# Designing a minibinder for a SAM-dependent methyltransferase from the Parcubacteria group

Target sequence: MKDHPSQKVKFLNLFGYTGVASLFALRAGAEVTHVDASKQTLNWGKENQKVSGLTDLPMRVIEDDVIKFLEREVKRGNKYDAIIMDPPKYGRGPKGETWKIEEMLPKLLSQVQKVLSDKPLFVILTSYATDSSPLSLGYALEQAMKNFRGETEVGELCLLEKSNKRNISLANTAVWSAK

Starting binder: DDDDFSFTKEELEAFDKALEKLSSKSKEDQVEGFRELKKILASKGVSSRQLNNGFSVFYFFFKLNN

The two are predicted to dock like this:
Amino acid sequence: MKDHPSQKVKFLNLFGYTGVASLFALRAGAEVTHVDASKQTLNWGKENQKVSGLTDLPMRVIEDDVIKFLEREVKRGNKYDAIIMDPPKYGRGPKGETWKIEEMLPKLLSQVQKVLSDKPLFVILTSYATDSSPLSLGYALEQAMKNFRGETEVGELCLLEKSNKRNISLANTAVWSAK
Amino acid sequence: DDDDFSFTKEELEAFDKALEKLSSKSKEDQVEGFRELKKILASKGVSSRQLNNGFSVFYFFFKLNN
């Protein structure tokens, strides 16, 4: 069920790459802003979207350094209800900005705090960098979200297969969700 | 493959049907939907990292709707 029946959830995808998470958010009914520093963007073919009946999907695609994008959104007063972040260990922005997760994660989370709406729904921080641990990501996210009512969980997101009582592994994440 | 990351109409329909299964109350349907989505997206060269991020997002939207 939608938390706001008269408006769409505002979803922000930082370090969005080819946009699979943005596709899932659109299909879940969200208004999406998708940010990546590379020229790789979702190329979904607007004709394919029209024939599926999802004309004018509410998606904004931004090629930018994520920190610079967030700083501008803070100045604009734009807010988001849900955010996913999948920062690489190292990267470069379109104007040569350097990204190093171990130096810049605190700044990232500080800016994310400032663009969250008053009642955010969830914030997902995932990383497949070999030097990062889920526990350190979980601590960083928990501290960033301490002023919002919710819980931070770390670990593998799974679907339980009831017939075999086995989990199907989905993601290695730190997630804050509202309570 | 190298042209772009886009879906045909048939692929979009299959994607949407699989998402309906993920939104089902049946855990068996959810597992089936997950497997179908994985096949569709893997055929487009989508990495496991991108798939896991997408599933995490949809899972939390689904959780919030229940």

All structures and effects on binding here are computed, not measured.

## The helices and the N-terminal loop

Q: The binder's D16 (helix 1) and R49 (helix 3) form salt bridges with target R27 and D86, respectively. What follows from D to A at position 16 and R to H at 49?

A: The design ranks worse, with no reliable pose. Losing either charge pair could be responsible.

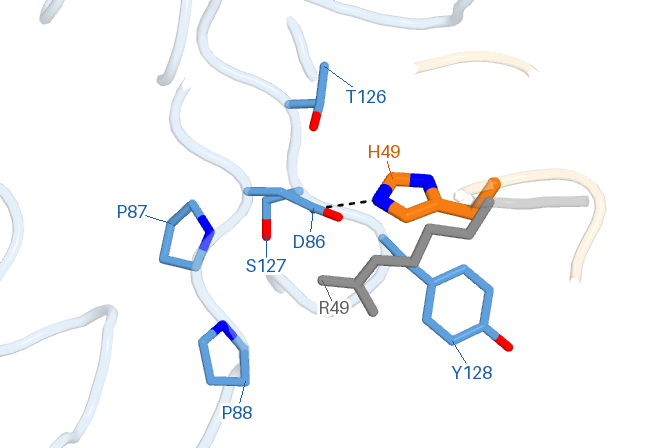
R to H at 49 near target D86 and Y128, with old side chains gray, new ones orange and target residues blue. These views use one predicted model apiece and draw its polar contacts as dashes; the text goes by what most predictions agree on, which may be fewer bonds.

Q: K9 touches target V51, L22 grazes target L159, R35 pairs with target E161, and V57 contacts target F11, A25 and I84. What about K to E at position 9, L to I at 22, R to D at 35 and V to I at 57?

A: The predicted loss is large, and the pose uncertain. Charge repulsion at 35 or crowding at 57 may contribute.

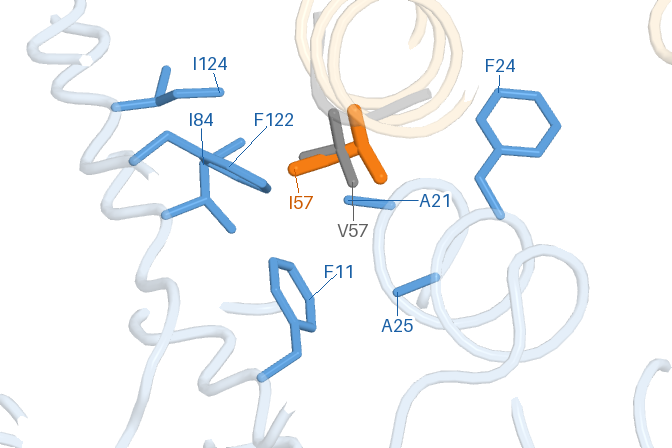
V to I at 57 among target F11, A25 and I84.

Q: Loop residue F5 brushes target T18 and W44, while K9 and N65 touch target V51 and M1. How do F to H at position 5, K to A at 9 and N to F at 65 fare?

A: The modelled interaction gets weaker. H5 hydrogen-bonds to target W44, but A9 loses contact and F65 only grazes target V9, perhaps a poor exchange.

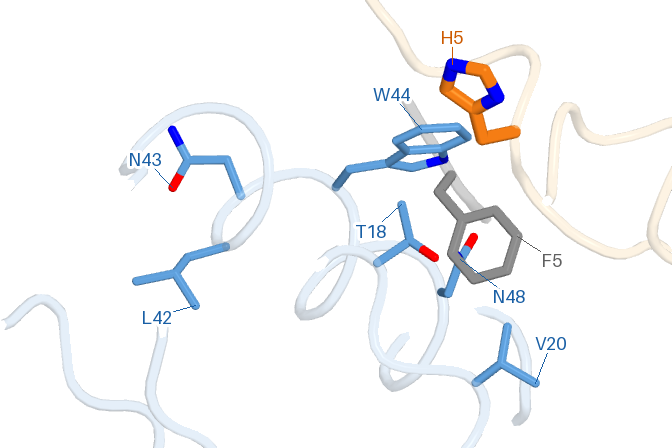
F to H at 5 beside target T18 and W44.

Q: In helix 3, Q50 hydrogen-bonds to target T18, and F60 contacts target F122, L157 and V175. What comes of Q to E at position 50 and F to L at 60?

A: A predicted gain makes this the running best. E50 adds a bond to the target's T18 backbone, and L60 trades target L157 for I124, possibly fitting that nonpolar surface better.

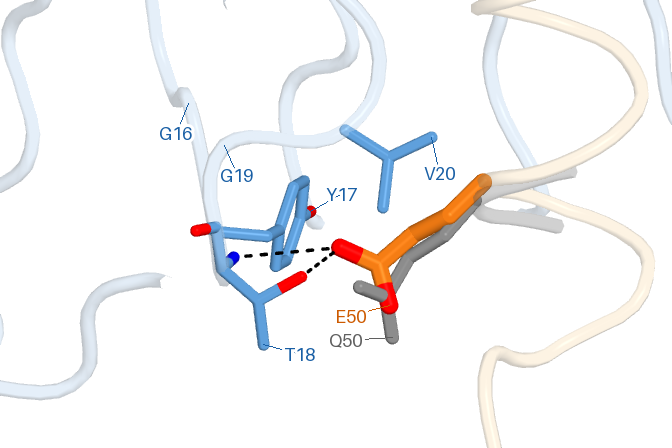
Q to E at 50 beside target Y17, T18 and V20.

Q: In helix 2, K38 has no lasting contact and L41 touches target F24. What about K to Q at position 38 and L to F at 41?

A: This ranks better and becomes the running best. Q38 stays unengaged, while F41 reaches target V20 as well as F24, plausibly burying more nonpolar surface.

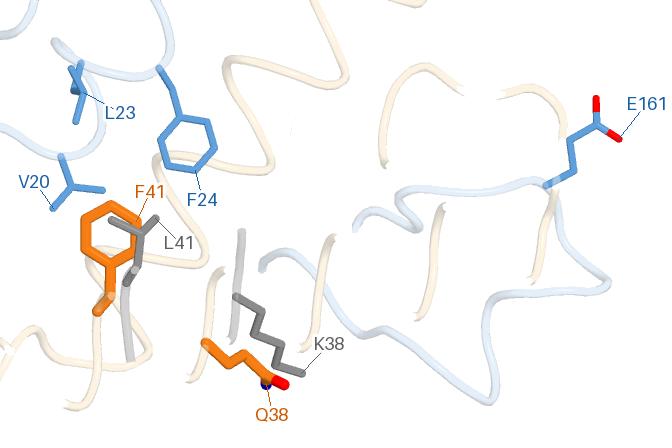
L to F at 41 and K to Q at 38, with target V20, F24 and E161.

Q: Loop residue F7 touches target L23, and S56 in helix 3 grazes target I124 and L157. What do F to L at position 7 and S to L at 56 do?

A: The ranking holds about level, so neither is kept. L7's backbone bonds to target N48, and L56 nestles against target I124, L157, L170 and V175. These contacts do not explain the tie.

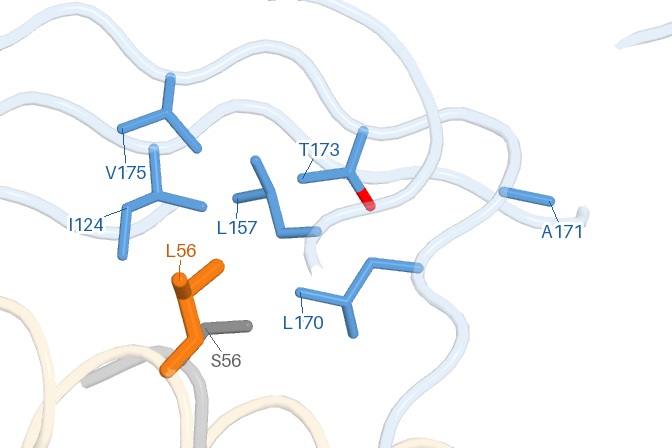
S to L at 56 among target I124, L157 and V175.

Q: In the N-terminal loop, D3 grazes target N43 and D4 has no steady partner, while F34 in helix 2 touches target I168. What about D to E at position 3, D to M at 4 and F to Y at 34?

A: The modelled interaction gets stronger, giving a new running best. E3 makes only glancing contacts, Y34 adds target L170, and M4 settles against target T18, H34 and Q40 through L42. Its flexible, nonpolar side chain may anchor the loop.

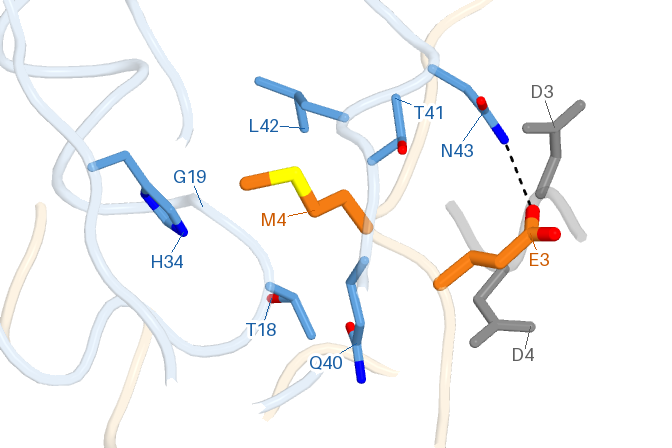
D to M at 4 and D to E at 3 near target T18, H34 and L42, with the old binder overlaid on the new pose.

Q: D1 skims target S38 and Q40, and F41 covers target V20 and F24. How do D to E at position 1 and F to D at 41 fare?

A: They rank far worse, without a dependable pose. Burying a charge against that nonpolar patch is probably costly.

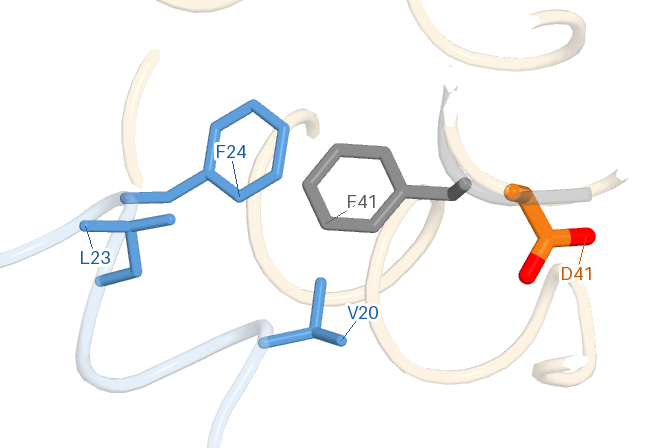
F to D at 41 near target V20 and F24, overlaid on the earlier pose.

## The contacts around target T18

Q: D2's backbone bonds to target Q40, and F5 now lies across target T18 through V20, L23 and W44. What follows from D to N at position 2 and F to Q at 5?

A: The result is a predicted loss. N2 and Q5 only brush the target, and M4 leaves target H34 and T41, suggesting a loosened loop.

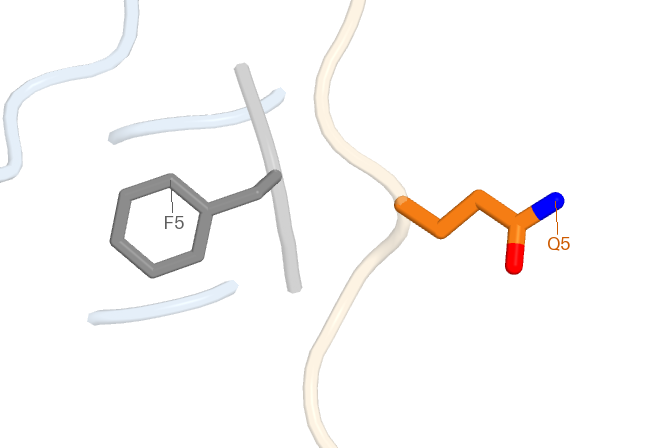
F to Q at 5, with the old binder overlaid on the new pose and no target residue close enough to draw.

Q: F5 and S6 touch target W44, Y34 touches target I168 and L170, and E50 bonds to target T18. What about F to Y at position 5, S to A at 6, Y to F at 34 and E to R at 50?

A: The design ranks worse. Y5 bonds to the target's T18 backbone and R50 pairs with target D86, but E50's bonds vanish and M4 loses much of its packing, which may outweigh those additions.

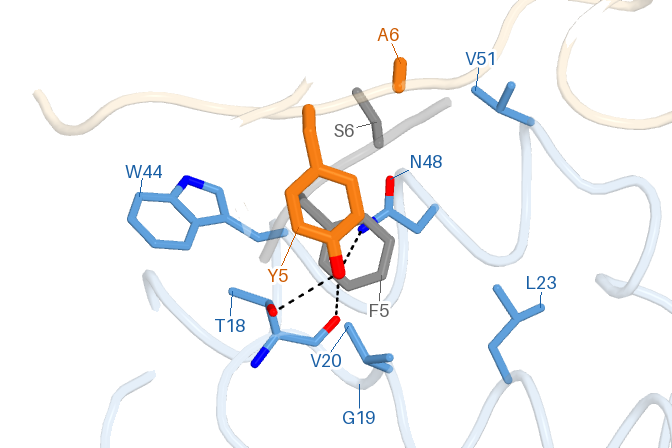
F to Y at 5 and S to A at 6 near target T18, W44 and V51.

Q: V31 in helix 2 contacts target E161 and I168, and E50 bonds to target T18. What do V to I at position 31 and E to Q at 50 do?

A: The prediction hardly moves, and the running best stands. I31 touches target L160, while Q50 rests on target Y17 and V20 without the T18 bonds, so these appear dispensable here.

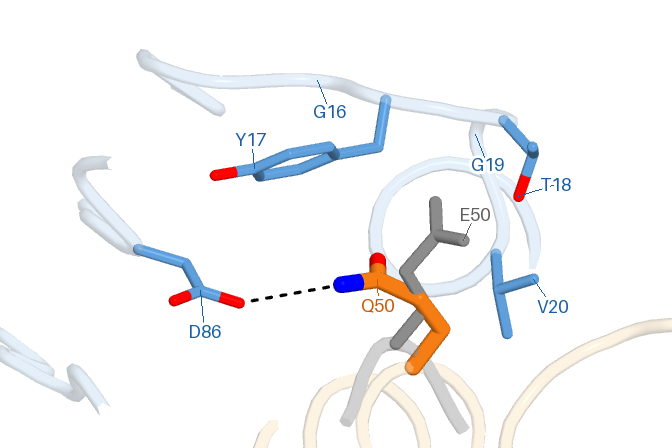
E to Q at 50 beside target Y17, T18 and V20.

Q: V31, F41, R49 and E50 meet target I168, F24, D86 and T18, respectively. How do V to L at position 31, F to Y at 41, R to M at 49 and E to N at 50 fare?

A: The modelled interaction gets much weaker, with no trustworthy pose. The lost salt bridge at 49 and a hydroxyl on the nonpolar patch at 41 are both suspects.

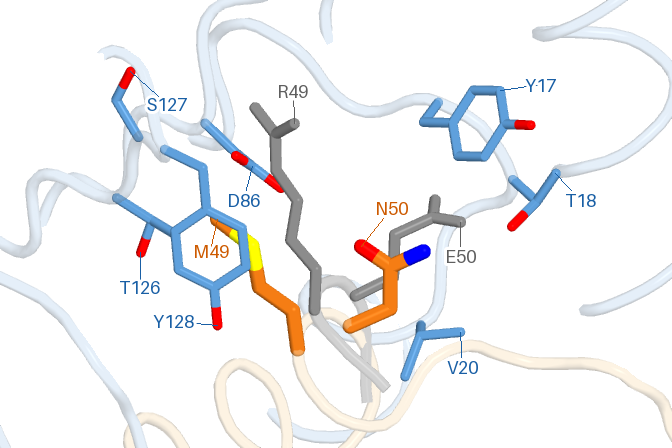
E to N at 50 and R to M at 49 near target T18, D86 and Y128.

## The target's F24 helix and its surroundings

Q: F7 touches target L23, and D16 pairs with target R27. What about F to Y at position 7 and D to N at 16?

A: This ranks far worse. Y7 only skims the target around N48, N16 loses contact, and M4 slips. As in the first trial, removing the charge at 16 may matter.

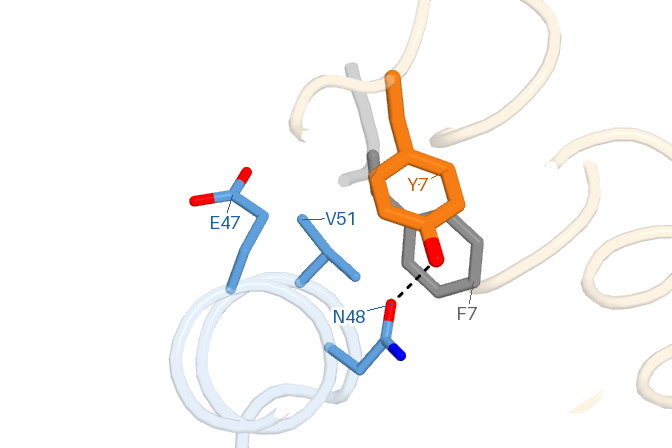
F to Y at 7 near target E47, N48 and V51, with the old binder overlaid on the new pose.

Q: F15 in helix 1 covers target L23, F24 and R27, and V57 contacts target F11, A25 and I84. What comes of F to Q at position 15 and V to S at 57?

A: A large predicted loss follows. Q15 keeps only target R27, and S57 touches target F11 and F122. Polar groups probably suit these greasy surfaces poorly.

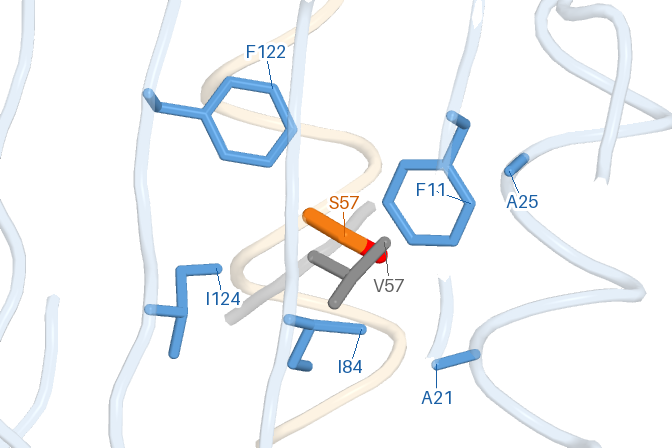
V to S at 57 among target F11, A25 and I84.

Q: D2, Y34 and F41 meet target Q40, L170 and F24, respectively, while F61 in helix 3 fills a pocket around target F11 and A25. What about D to E at position 2, Y to K at 34, F to I at 41 and F to M at 61?

A: The design ranks far worse, and its pose moves. I41 loses target V20 and M61 loses target F11 and A25, suggesting that the rings fill these sites better.

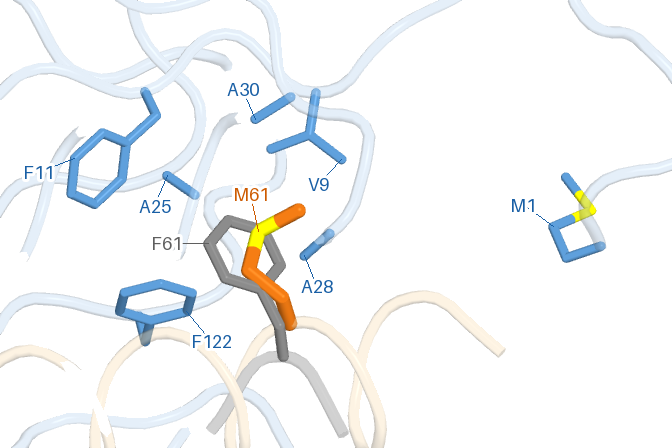
F to M at 61 among target F11, A25 and F122.

Q: D2, F5 and F7 meet target Q40, W44 and L23, respectively, and G54 in helix 3 grazes target V20, A21 and F24. What about D to N at position 2, F to V at 5, F to L at 7 and G to A at 54?

A: The modelled interaction gets stronger, making this the running best. V5 forms backbone hydrogen bonds with target T18 and W44, L7 does so with target N43 and G45, and A54's methyl fills in against target V20, A21 and F24. N2 and L7 brought no predicted gain in earlier combinations, so context probably matters.

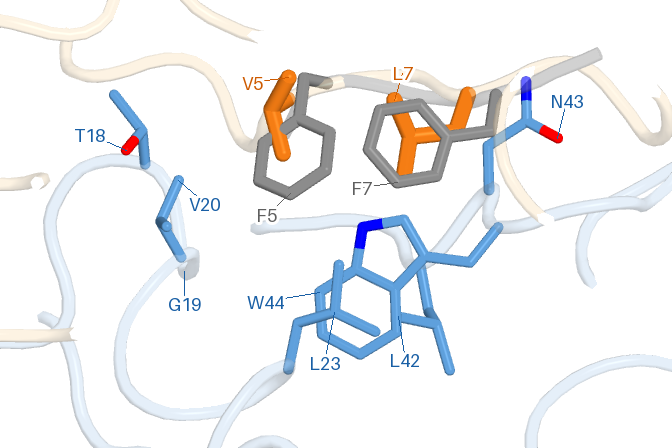
F to V at 5 and F to L at 7 along target T18, N43 and W44.

Q: T8 grazes target G45, R49 pairs with target D86, and L51 and A54 touch target F24. How do T to L at position 8, R to E at 49, L to Y at 51 and A to F at 54 fare?

A: The predicted loss is large, leaving no credible pose. E49 may repel target D86, and F54 may be too bulky.

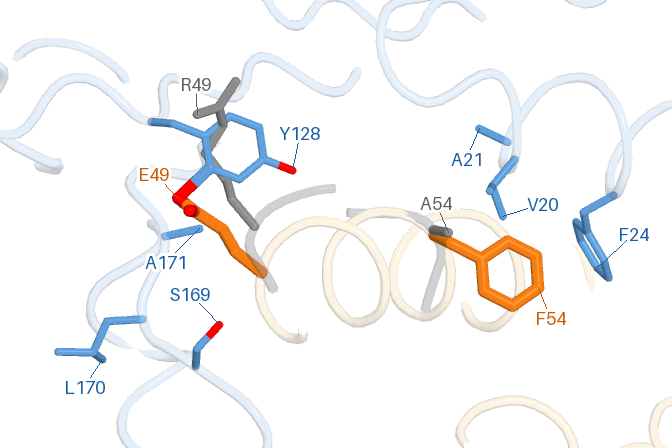
A to F at 54 and R to E at 49 near target A21, F24 and Y128.

Q: L12 touches target G45, F41 and F58 touch target F24, and K63 has no steady partner. What about L to Y at position 12, F to S at 41, F to L at 58 and K to A at 63?

A: This ranks far worse, with the pose unresolved. Stripping aromatic rings from around target F24 is a plausible cause.

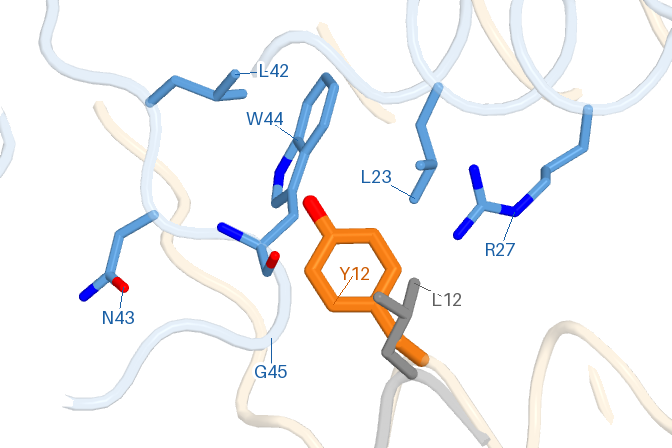
L to Y at 12 near target L23, W44 and G45, overlaid on the earlier pose.

## The whole interface

The overall best, which ranks far better than the start and has a confidently predicted interface, is: DNEMVSLTKEELEAFDKALEKLSSKSKEDQVEGYRELQKIFASKGVSSRELNNAFSVFYLFFKLNN

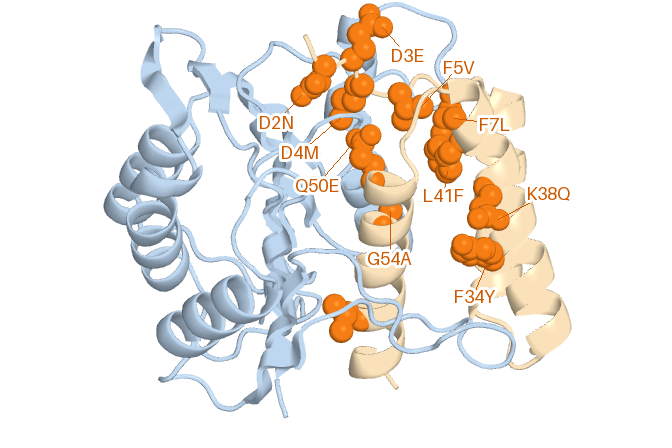
The final complex, with the target pale blue, the binder pale orange and mutated side chains as orange spheres.

Because mutations came in groups, single-position lessons are inferences. The predictions favor a nonpolar core: binder F15, F41 and F58 around target F24, a small A54 beside it, and V57, L60 and F61 across target F11, A25 and F122. They also favor a positive binder residue at 49 facing target D86 and a negative one at 16 facing target R27. In the binder's loop, they favor M4 for packing and V5 and L7 for backbone bonds along the target's T18 and N43 through G45. They disfavor breaking either salt bridge, putting polar groups in the core, shrinking its aromatic rings or adding bulk at 54 and 57.